The target is an archaeal aspartate carbamoyltransferase regulatory chain: MGAEKIRIVKIHDGTVIDHIRAGKALEVLKILGITGEDGNIVTLAMNITSSKIGKKDIVKVEHRFLEVEEVARIALVAPEATINLIEDFKLIKKTRVELPETITDIFRCPNQRCVTNKEREPIHSKYEVVSHTPVKLKCLYCWTIVEEQDIISQFTS

The starting nanobody, numbered sequentially like the target, is: QLQLQESGPGLVKPSETLSLTCTVSGGSKNISGHNWSWIRQPPGKGLEWIGHIYGFLLIAYNPSLENRVTISVDTSKNQFSLKLSSVTAADTAVYYCARVSSFSRPSGNIEYRGQGTLVTVSS

The predicted pose of the binder on its target:
């Protein structure tokens, strides 16, 4: 508890992504396109003790406010995460990600021959979530199993 | 023209759950592709943001209401709903549903708003 507080420096404005499962923070940074060249102050803490999930990572980005697509992509790789908007040192918005039993339209099926990948008039993609930790999806049209690496590679390339 | 209509009980007893539904008609066929918001105005006060939902995946809420708010979407009925648990007299307000242009800010631009429904919390 005390060590966690010491590692989390208060920010004036920006975004704090908390409760990232330990080991996933670098993937979150990649989804956000954060390379260190943007001039924003970025704080990364890994393997912090968490009463909620045992061990967690934390990402803080000063003066950065996330778009809905970025938040959705983070939800797939870090479904326990809480995304906190800070203004004037105050938490003004707390976003919780929920991973429903089915997912529609967010993710393209990795099977190139899936009907949802047709160039003309594609059917909306749909997935059943078959595991939450780690995240595994089953395409409802071609039954391809989609694992975290497939999901991450699509959002980070 | 897109239209939003709030519905639900106008009177709720203290400690019970306030439940409202917003029906969306006249425009969007994919309710899950937009940002949907609940906002309230207590008597004699300014607007207070309650929360948003984007799709059925992302729920954002006012931290002052943190453990009491549930927002959900029923795409088959073009509806989204608010449940606010453990209400007190402080929750008496006109409640509005809205479509908003931005997920990132609580007080973003309102594109469409319902007429509002008064909910009174009283014994």
């Amino acid at each position: 508890m005390g060590a966690e507080k010491i590692r989390i420096v208060k920010i004036h404005d920006g975004t704090v992504i908390d409760h990232i499962r330990a080991g996933k923070a670098l993937e979150v940074l990649k989804i956000l396109g954060i390379t260190g060249e943007d001039g924003n102050i970025v704080t990364l803490a890994m393997n912090i003790t968490s009463s909620k999930i045992g061990k967690k990572d934390i990402v803080k980005v000063e003066h950065r406010f996330l778009e809905v697509e970025e938040v959705a992509r983070i939800a797939l790789v870090a479904p326990e995460a809480t995304i906190n908007l800070i203004e004037d040192f105050k938490l003004i918005k707390k976003t919780r990600v929920e991973l429903p039993e089915t997912i529609t339209d967010i993710f393209r099926c990795p099977n190139q021959r899936c009907v949802t990948n047709k160039e003309r008039e594609p059917i909306h993609s749909k997935y059943e979530v078959v595991s939450h930790t780690p995240v595994k999806l089953k395409c409802l049209y071609c039954w391809t199993i989609v694992e975290e690496q497939d999901i991450i590679s699509q959002f980070t390339s | 023209q897109l239209q939003l209509q709030e519905s639900g009980p106008g009177l709720v007893k203290p400690s019970e759950t306030l439940s409202l539904t917003c029906t969306v008609s006249g425009g969007s066929k994919n309710i899950s592709g937009h940002n949907w918001s609940w906002i309230r105005q207590p008597p004699g006060k300014g607007l207070e943001w309650i929360g948003h939902i984007y799709g059925f995946l992302l729920i954002a809420y006012n931290p002052s209401l943190e453990n009491r708010v549930t927002i959900s979407v029923d795409t088959s009925k073009n509806q989204f709903s608010l449940k606010l648990s453990s209400v007190t007299a402080a929750d008496t307000a006109v409640y509005y549903c809205a479509r908003v242009s931005s997920f990132s800010r609580p007080s973003g631009n309102i594109e469409y708003r319902g007429q509002g429904t008064l909910v009174t919390v009283s014994s």

All structures and binding effects here are predicted by computation, and none has been measured.

The first mutant is L58->K + Y61->W, both in CDR2. L58 rests against V71 and A72 on a target helix, while Y61 forms a backbone hydrogen bond with target K94 and lies against R96. The calculation strongly disfavors the pair and finds no reliable binding mode. Putting a charge against a hydrophobic helix face is the likeliest problem, although the tryptophan's effect cannot be separated.

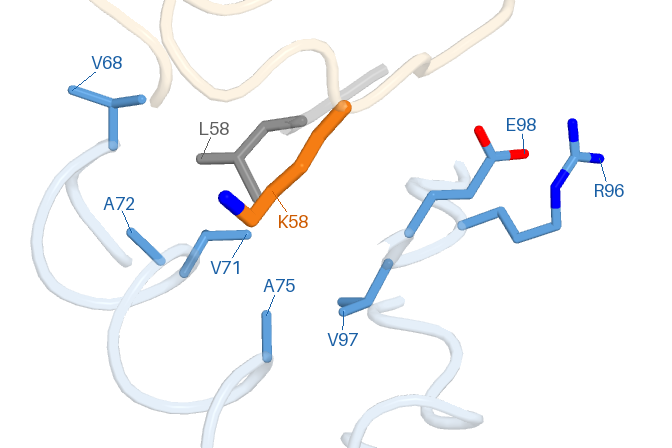
L58->K near target V71, A72 and V97, with the old side chain in gray, the new one in orange and target residues in blue. These views use one predicted model apiece and draw its polar contacts as dashes; some don't hold up in repeat predictions, and the text doesn't count them.

Next, again on the starting sequence, comes G33->K + F56->S. G33 in CDR1 has no steady partner, and F56 in CDR2 sits against target P100. This mutant comes out ahead in the prediction and becomes the baseline. K33 reaches target D105, while S56 only grazes E98 and P100. A lysine beside an acidic loop residue plausibly outweighs the lost ring contact, but either mutation could be responsible.

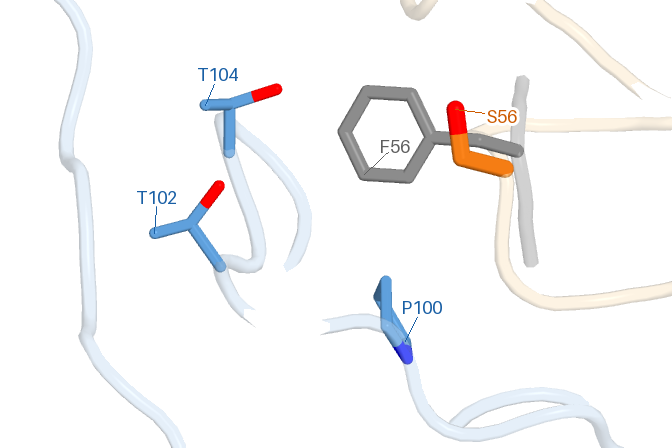
F56->S beside target P100, T102 and T104.

N30->S + K33->T + S56->Y revisits that area. N30 hydrogen-bonds to target D105, K33 lies against the same aspartate, and S56 skims E98 and P100. The combination is predicted to impair binding. Neither S30 nor T33 keeps a steady contact, and Y56 merely brushes target E98. The shorter CDR1 side chains probably cannot reach D105, and the tyrosine offers little in return.

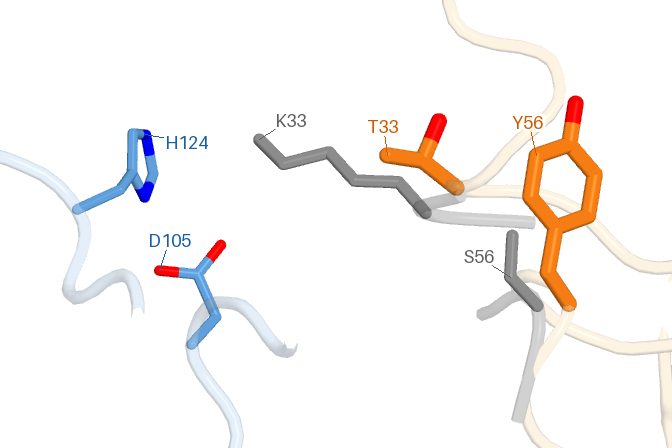
S56->Y and K33->T, shown with target D105 and H124.

I59->T + A60->N alters the stretch of CDR2 that pairs with a target strand. I59 bonds backbone to backbone with target R96 and touches E98, and A60 nestles against K93 and T95. The mutant falls far behind in the prediction, with no dependable placement on the target. Asparagine may be too large and polar for the alanine's space, though this pair alone cannot show that.

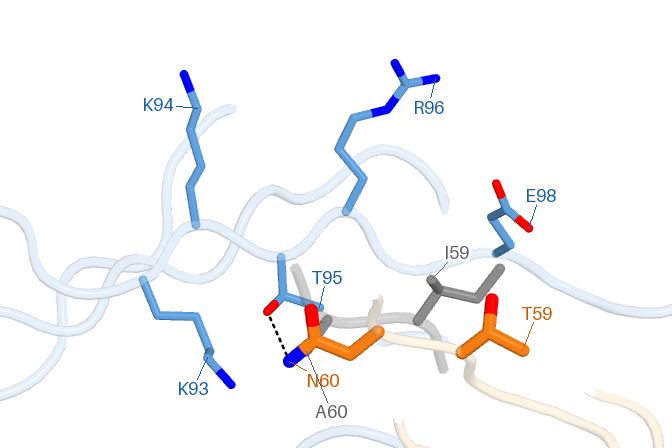
A60->N and I59->T along target K93, T95, R96 and E98.

In S56->T + I59->P, the residues replaced are the serine near target P100 and the isoleucine whose backbone pairs with R96. The calculation heavily disfavors it. T56 has no steady contact, P59 loses the bond to R96, and nearby binder L57 loses its backbone bond to target E98 and its contact with L99. Proline has no amide hydrogen and restricts the backbone, so it probably unzips this end of the strand pairing.

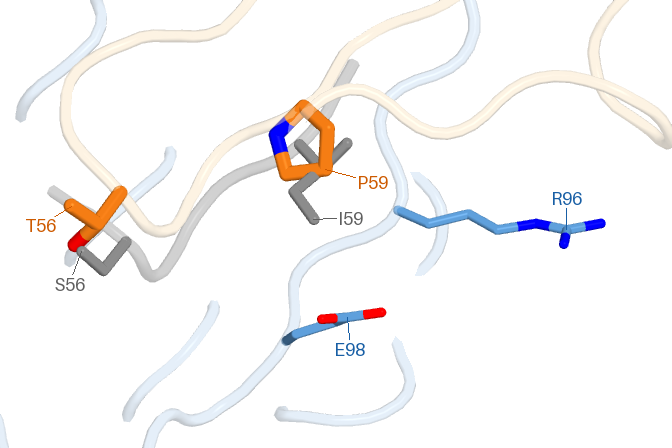
I59->P and S56->T opposite target R96 and E98.

The next mutant is L57->N + A60->Y. L57 pairs its backbone with target E98 and lays its side chain against L99 and I106, while A60 faces K93 and T95. Predicted binding is severely impaired, and no convincing complex emerges. Both mutations are suspects: asparagine gives up hydrophobic contact, and tyrosine needs much more room than a methyl group.

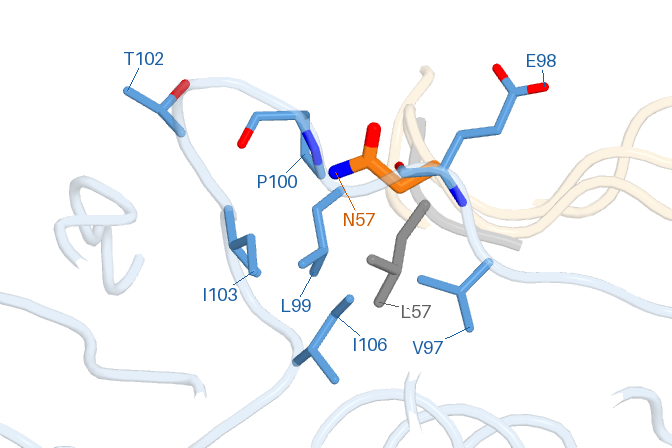
L57->N overlaid on the earlier design's pose, near target E98, L99, P100 and I106.

N35->T + I59->T combines a CDR1 position that has no steady target contact with the isoleucine touching target R96 and E98. This one is favored by the calculation, and both mutations enter the baseline. T59 keeps the backbone bond to R96, while T35 still has no steady partner. Elsewhere, binder L57 gains contact with target A72, and binder S104 gains a backbone hydrogen bond to K93. Threonine suits a strand, but the contacts do not reveal which mutation helps. The result does point to A60->N as the trouble in the earlier pair.

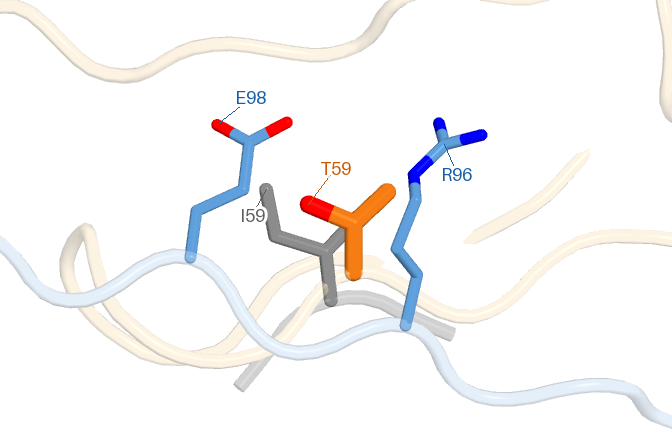
I59->T beside target R96 and E98.

T59->I + F103->L restores the isoleucine opposite target R96 and changes a CDR3 residue. F103 lies against target V68, K93 and T95, with a backbone hydrogen bond to K93. The mutant comes out far behind in the prediction. I59 keeps the strand bond and regains target E98, but L103 hardly reaches K93. Losing the ring's contacts with nothing to replace them is probably the main cost, though the reversion may contribute.

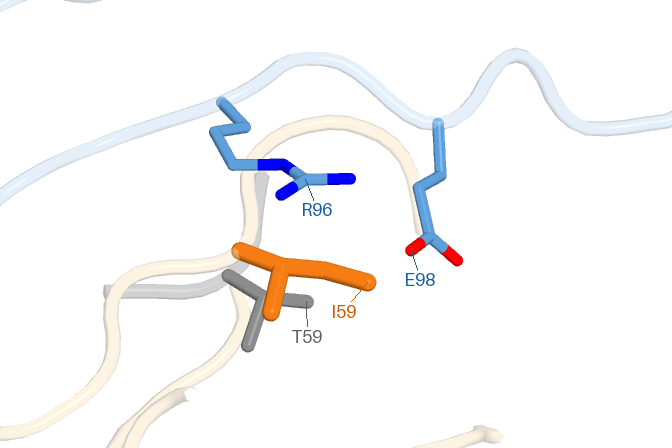
T59->I, with target R96 and E98 alongside.

L57->I + L58->D + A60->E reworks the middle of CDR2. In the baseline, L57 touches target A72, L99 and P100 and bonds to E98, L58 covers V71 and A72, and A60 meets K93 and T95. The calculation strongly disfavors the set and cannot place the binder reliably. Burying carboxylates at close, largely nonpolar contacts is likely to be costly, even with target K93 nearby.

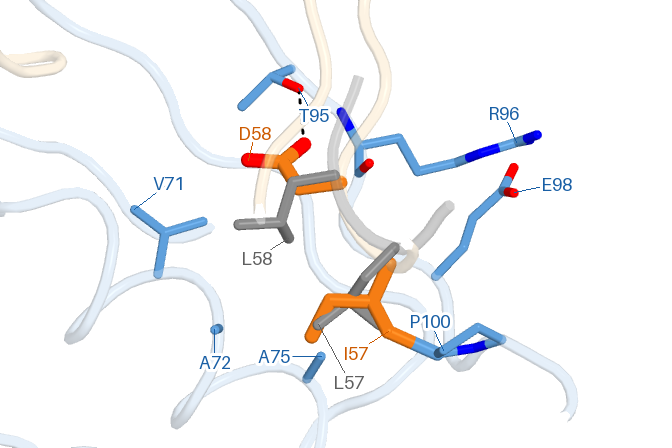
L57->I and L58->D among target V71, A72, T95, E98 and P100.

With Y54->D + L57->Q, the mutations fall on a CDR2 tyrosine touching target V68 and the leucine that contacts A72, E98, L99 and P100. This is predicted to impair binding. D54 still touches V68, but Q57 retains only a glancing contact with E98. Glutamine seems a poor substitute in this hydrophobic spot, and aspartate is an unlikely match for valine.

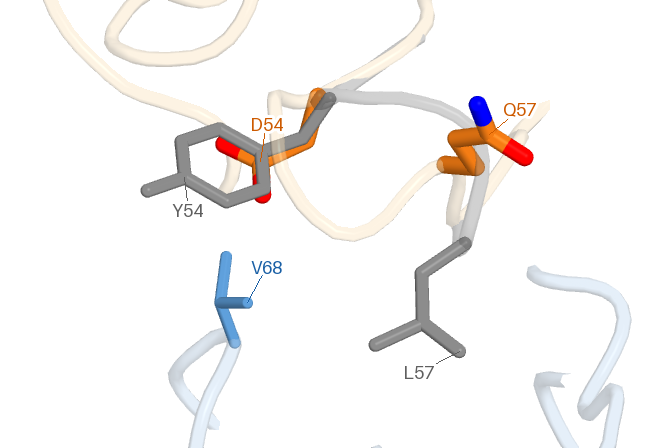
L57->Q and Y54->D near target V68, with the old binder overlaid on the new pose.

Next is K33->N + A60->Q. K33 now forms a salt bridge with target D105 and a hydrogen bond to H124, while A60 remains against K93 and T95. The prediction puts this mutant far behind, without a credible bound arrangement. Removing the charge may hurt, but yet another larger residue at position 60 accompanies a collapse, which suggests a tight space.

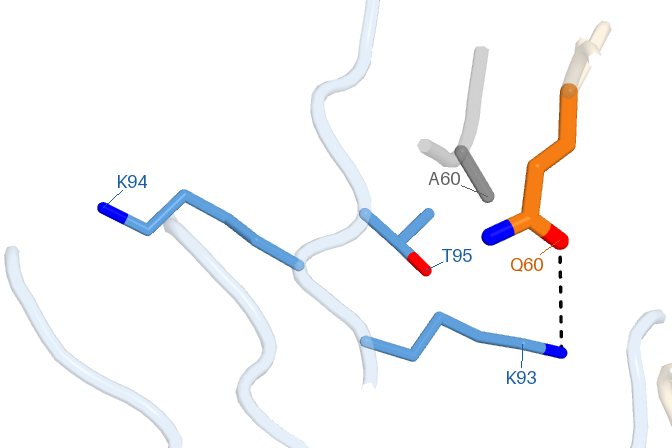
A60->Q facing target K93, K94 and T95.

S102->Y + F103->Y + R105->Y puts tyrosines into CDR3. S102 lightly touches target E67, F103 covers V68, K93 and T95, and R105 forms a salt bridge with E87. The set is sharply disfavored by the calculation. Y102 still only grazes E67. Y103 keeps V68 and the backbone bond but no longer packs against K93 or T95, and Y105 trades the salt bridge for faint contacts. The added bulk apparently finds no snug fit.

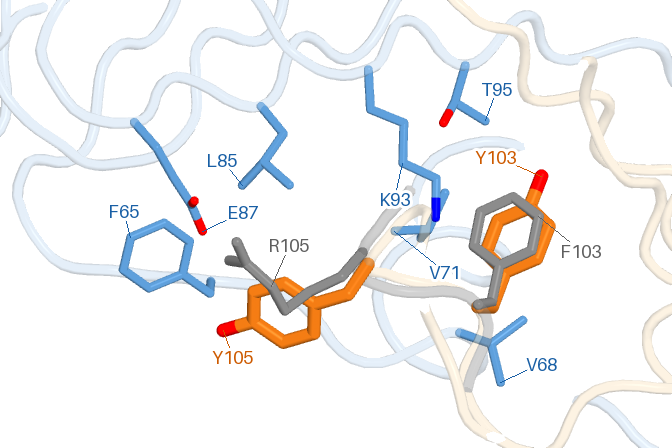
F103->Y and R105->Y with target V68, E87, K93 and T95.

Y54->I + F103->Y + S104->N changes both rings that touch target V68, along with the serine whose backbone bonds to K93. Binding is predicted to suffer greatly, and there is no trustworthy complex to inspect. F103->Y is shared with the previous mutant, so its hydroxyl may fit badly, but the cause remains unresolved.

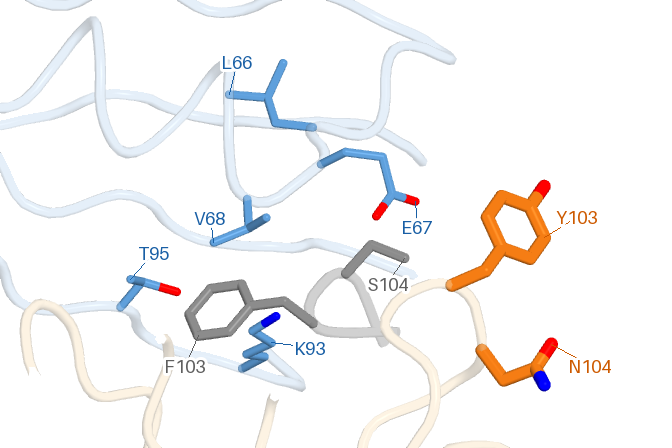
F103->Y and S104->N superimposed on the earlier design's pose, near target E67, V68 and K93.

S102->Y + P106->W replaces the serine skimming target E67 and a CDR3 proline resting on I92 and K93. It comes out far behind in the prediction, which yields no settled binding mode. The proline may help shape the loop, or the large rings may simply lack room.

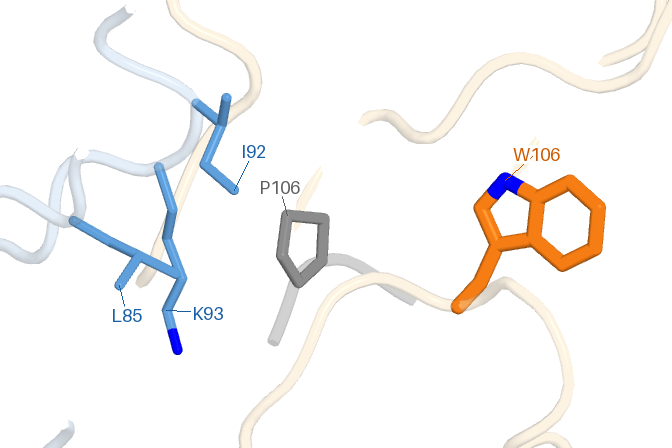
P106->W laid over the earlier design's pose, beside target L85, I92 and K93.

Then comes Y61->W + F103->S + S104->P. Y61 pairs with target K94 and lies against K94 and R96. F103 covers V68, K93 and T95, and both it and S104 bond to K93 through the backbone. The mutant is predicted to improve binding and becomes the baseline. W61 preserves the tyrosine's contacts, which points to L58->K as the problem in the first mutant. The S103 backbone bonds to target E67, and P104 settles against F65, L66 and E67 while keeping the K93 bond.

Binder Y54, L57 and L58 also gain contacts with target A72, A75 and T95, respectively, although losses include the salt bridge from binder E66 to target K94. The phenylalanine thus appears dispensable when the loop finds other packing, but no single mutation can take the credit.

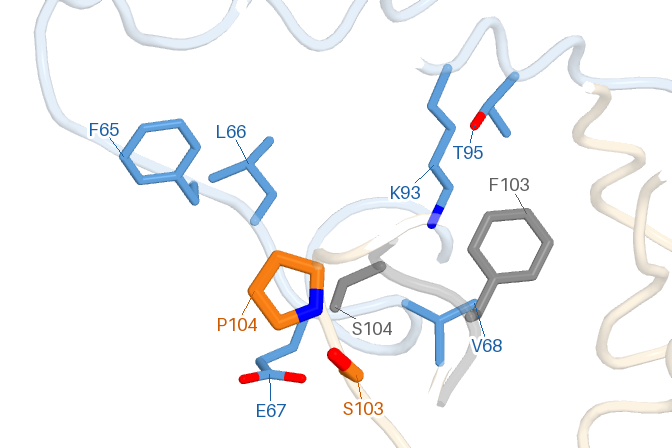
S104->P and F103->S beside target F65, L66, E67 and K93.

S56->T + T59->A changes the serine brushing target E98 and P100 and the threonine paired with R96. The calculation disfavors it, so the baseline stands. T56 now rests on P100, and A59 keeps the strand bond and touches E98. However, binder Y54 and L57 lose target A72 and A75, respectively, and binder S102 loses a hydrogen bond to E67. The local contacts do not explain the result, though alanine's weaker strand preference may play a part.

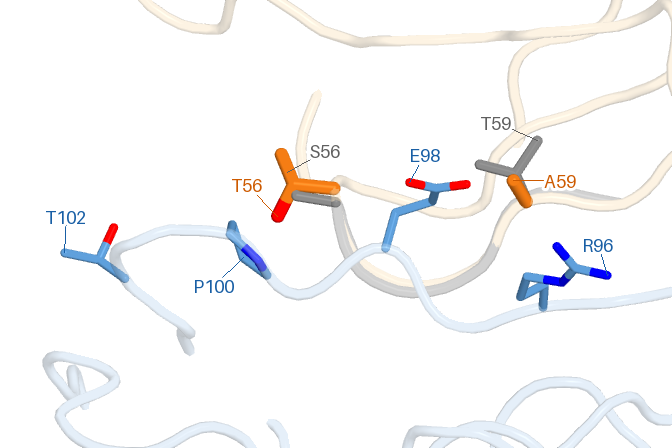
T59->A and S56->T near target R96, E98 and P100.

The best design overall carries G33->K + N35->T + F56->S + I59->T + Y61->W + F103->S + S104->P. It comes out far ahead of the start in the prediction, with moderate confidence in the modelled interface. Its sequence is: QLQLQESGPGLVKPSETLSLTCTVSGGSKNISKHTWSWIRQPPGKGLEWIGHIYGSLLTAWNPSLENRVTISVDTSKNQFSLKLSSVTAADTAVYYCARVSSSPRPSGNIEYRGQGTLVTVSS

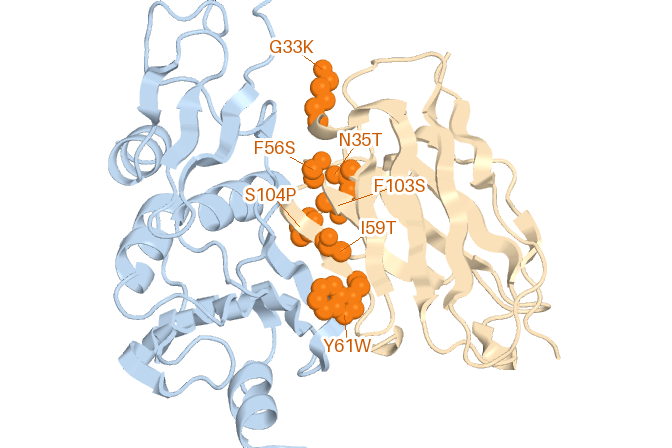
The whole final complex, with the target in pale blue, the binder in pale orange and side chains that differ from the start as orange spheres.

Against this target, the predictions favor a CDR2 strand whose backbone at positions 57, 59 and 61 pairs with target E98, R96 and K94. Threonine suits 59, and either tyrosine or tryptophan fits 61. They also favor hydrophobic contact from binder Y54, L57 and L58 across the target's V68 to A75 helix face, and a small alanine at 60. Framework W49 and P63 add packing around target K93.

On the flanks, the favored designs place binder N30 and a positive K33 by target D105. CDR3 packs either through F103 or, in the preferred combination, through P104 against target F65 to E67, with serines at 102 and 103 and P106 on target I92. Judging from mutations made in combination, the predictions argue against polar residues at 57, charges at 58, proline at 59, larger side chains at 60, and new bulky aromatics in CDR3.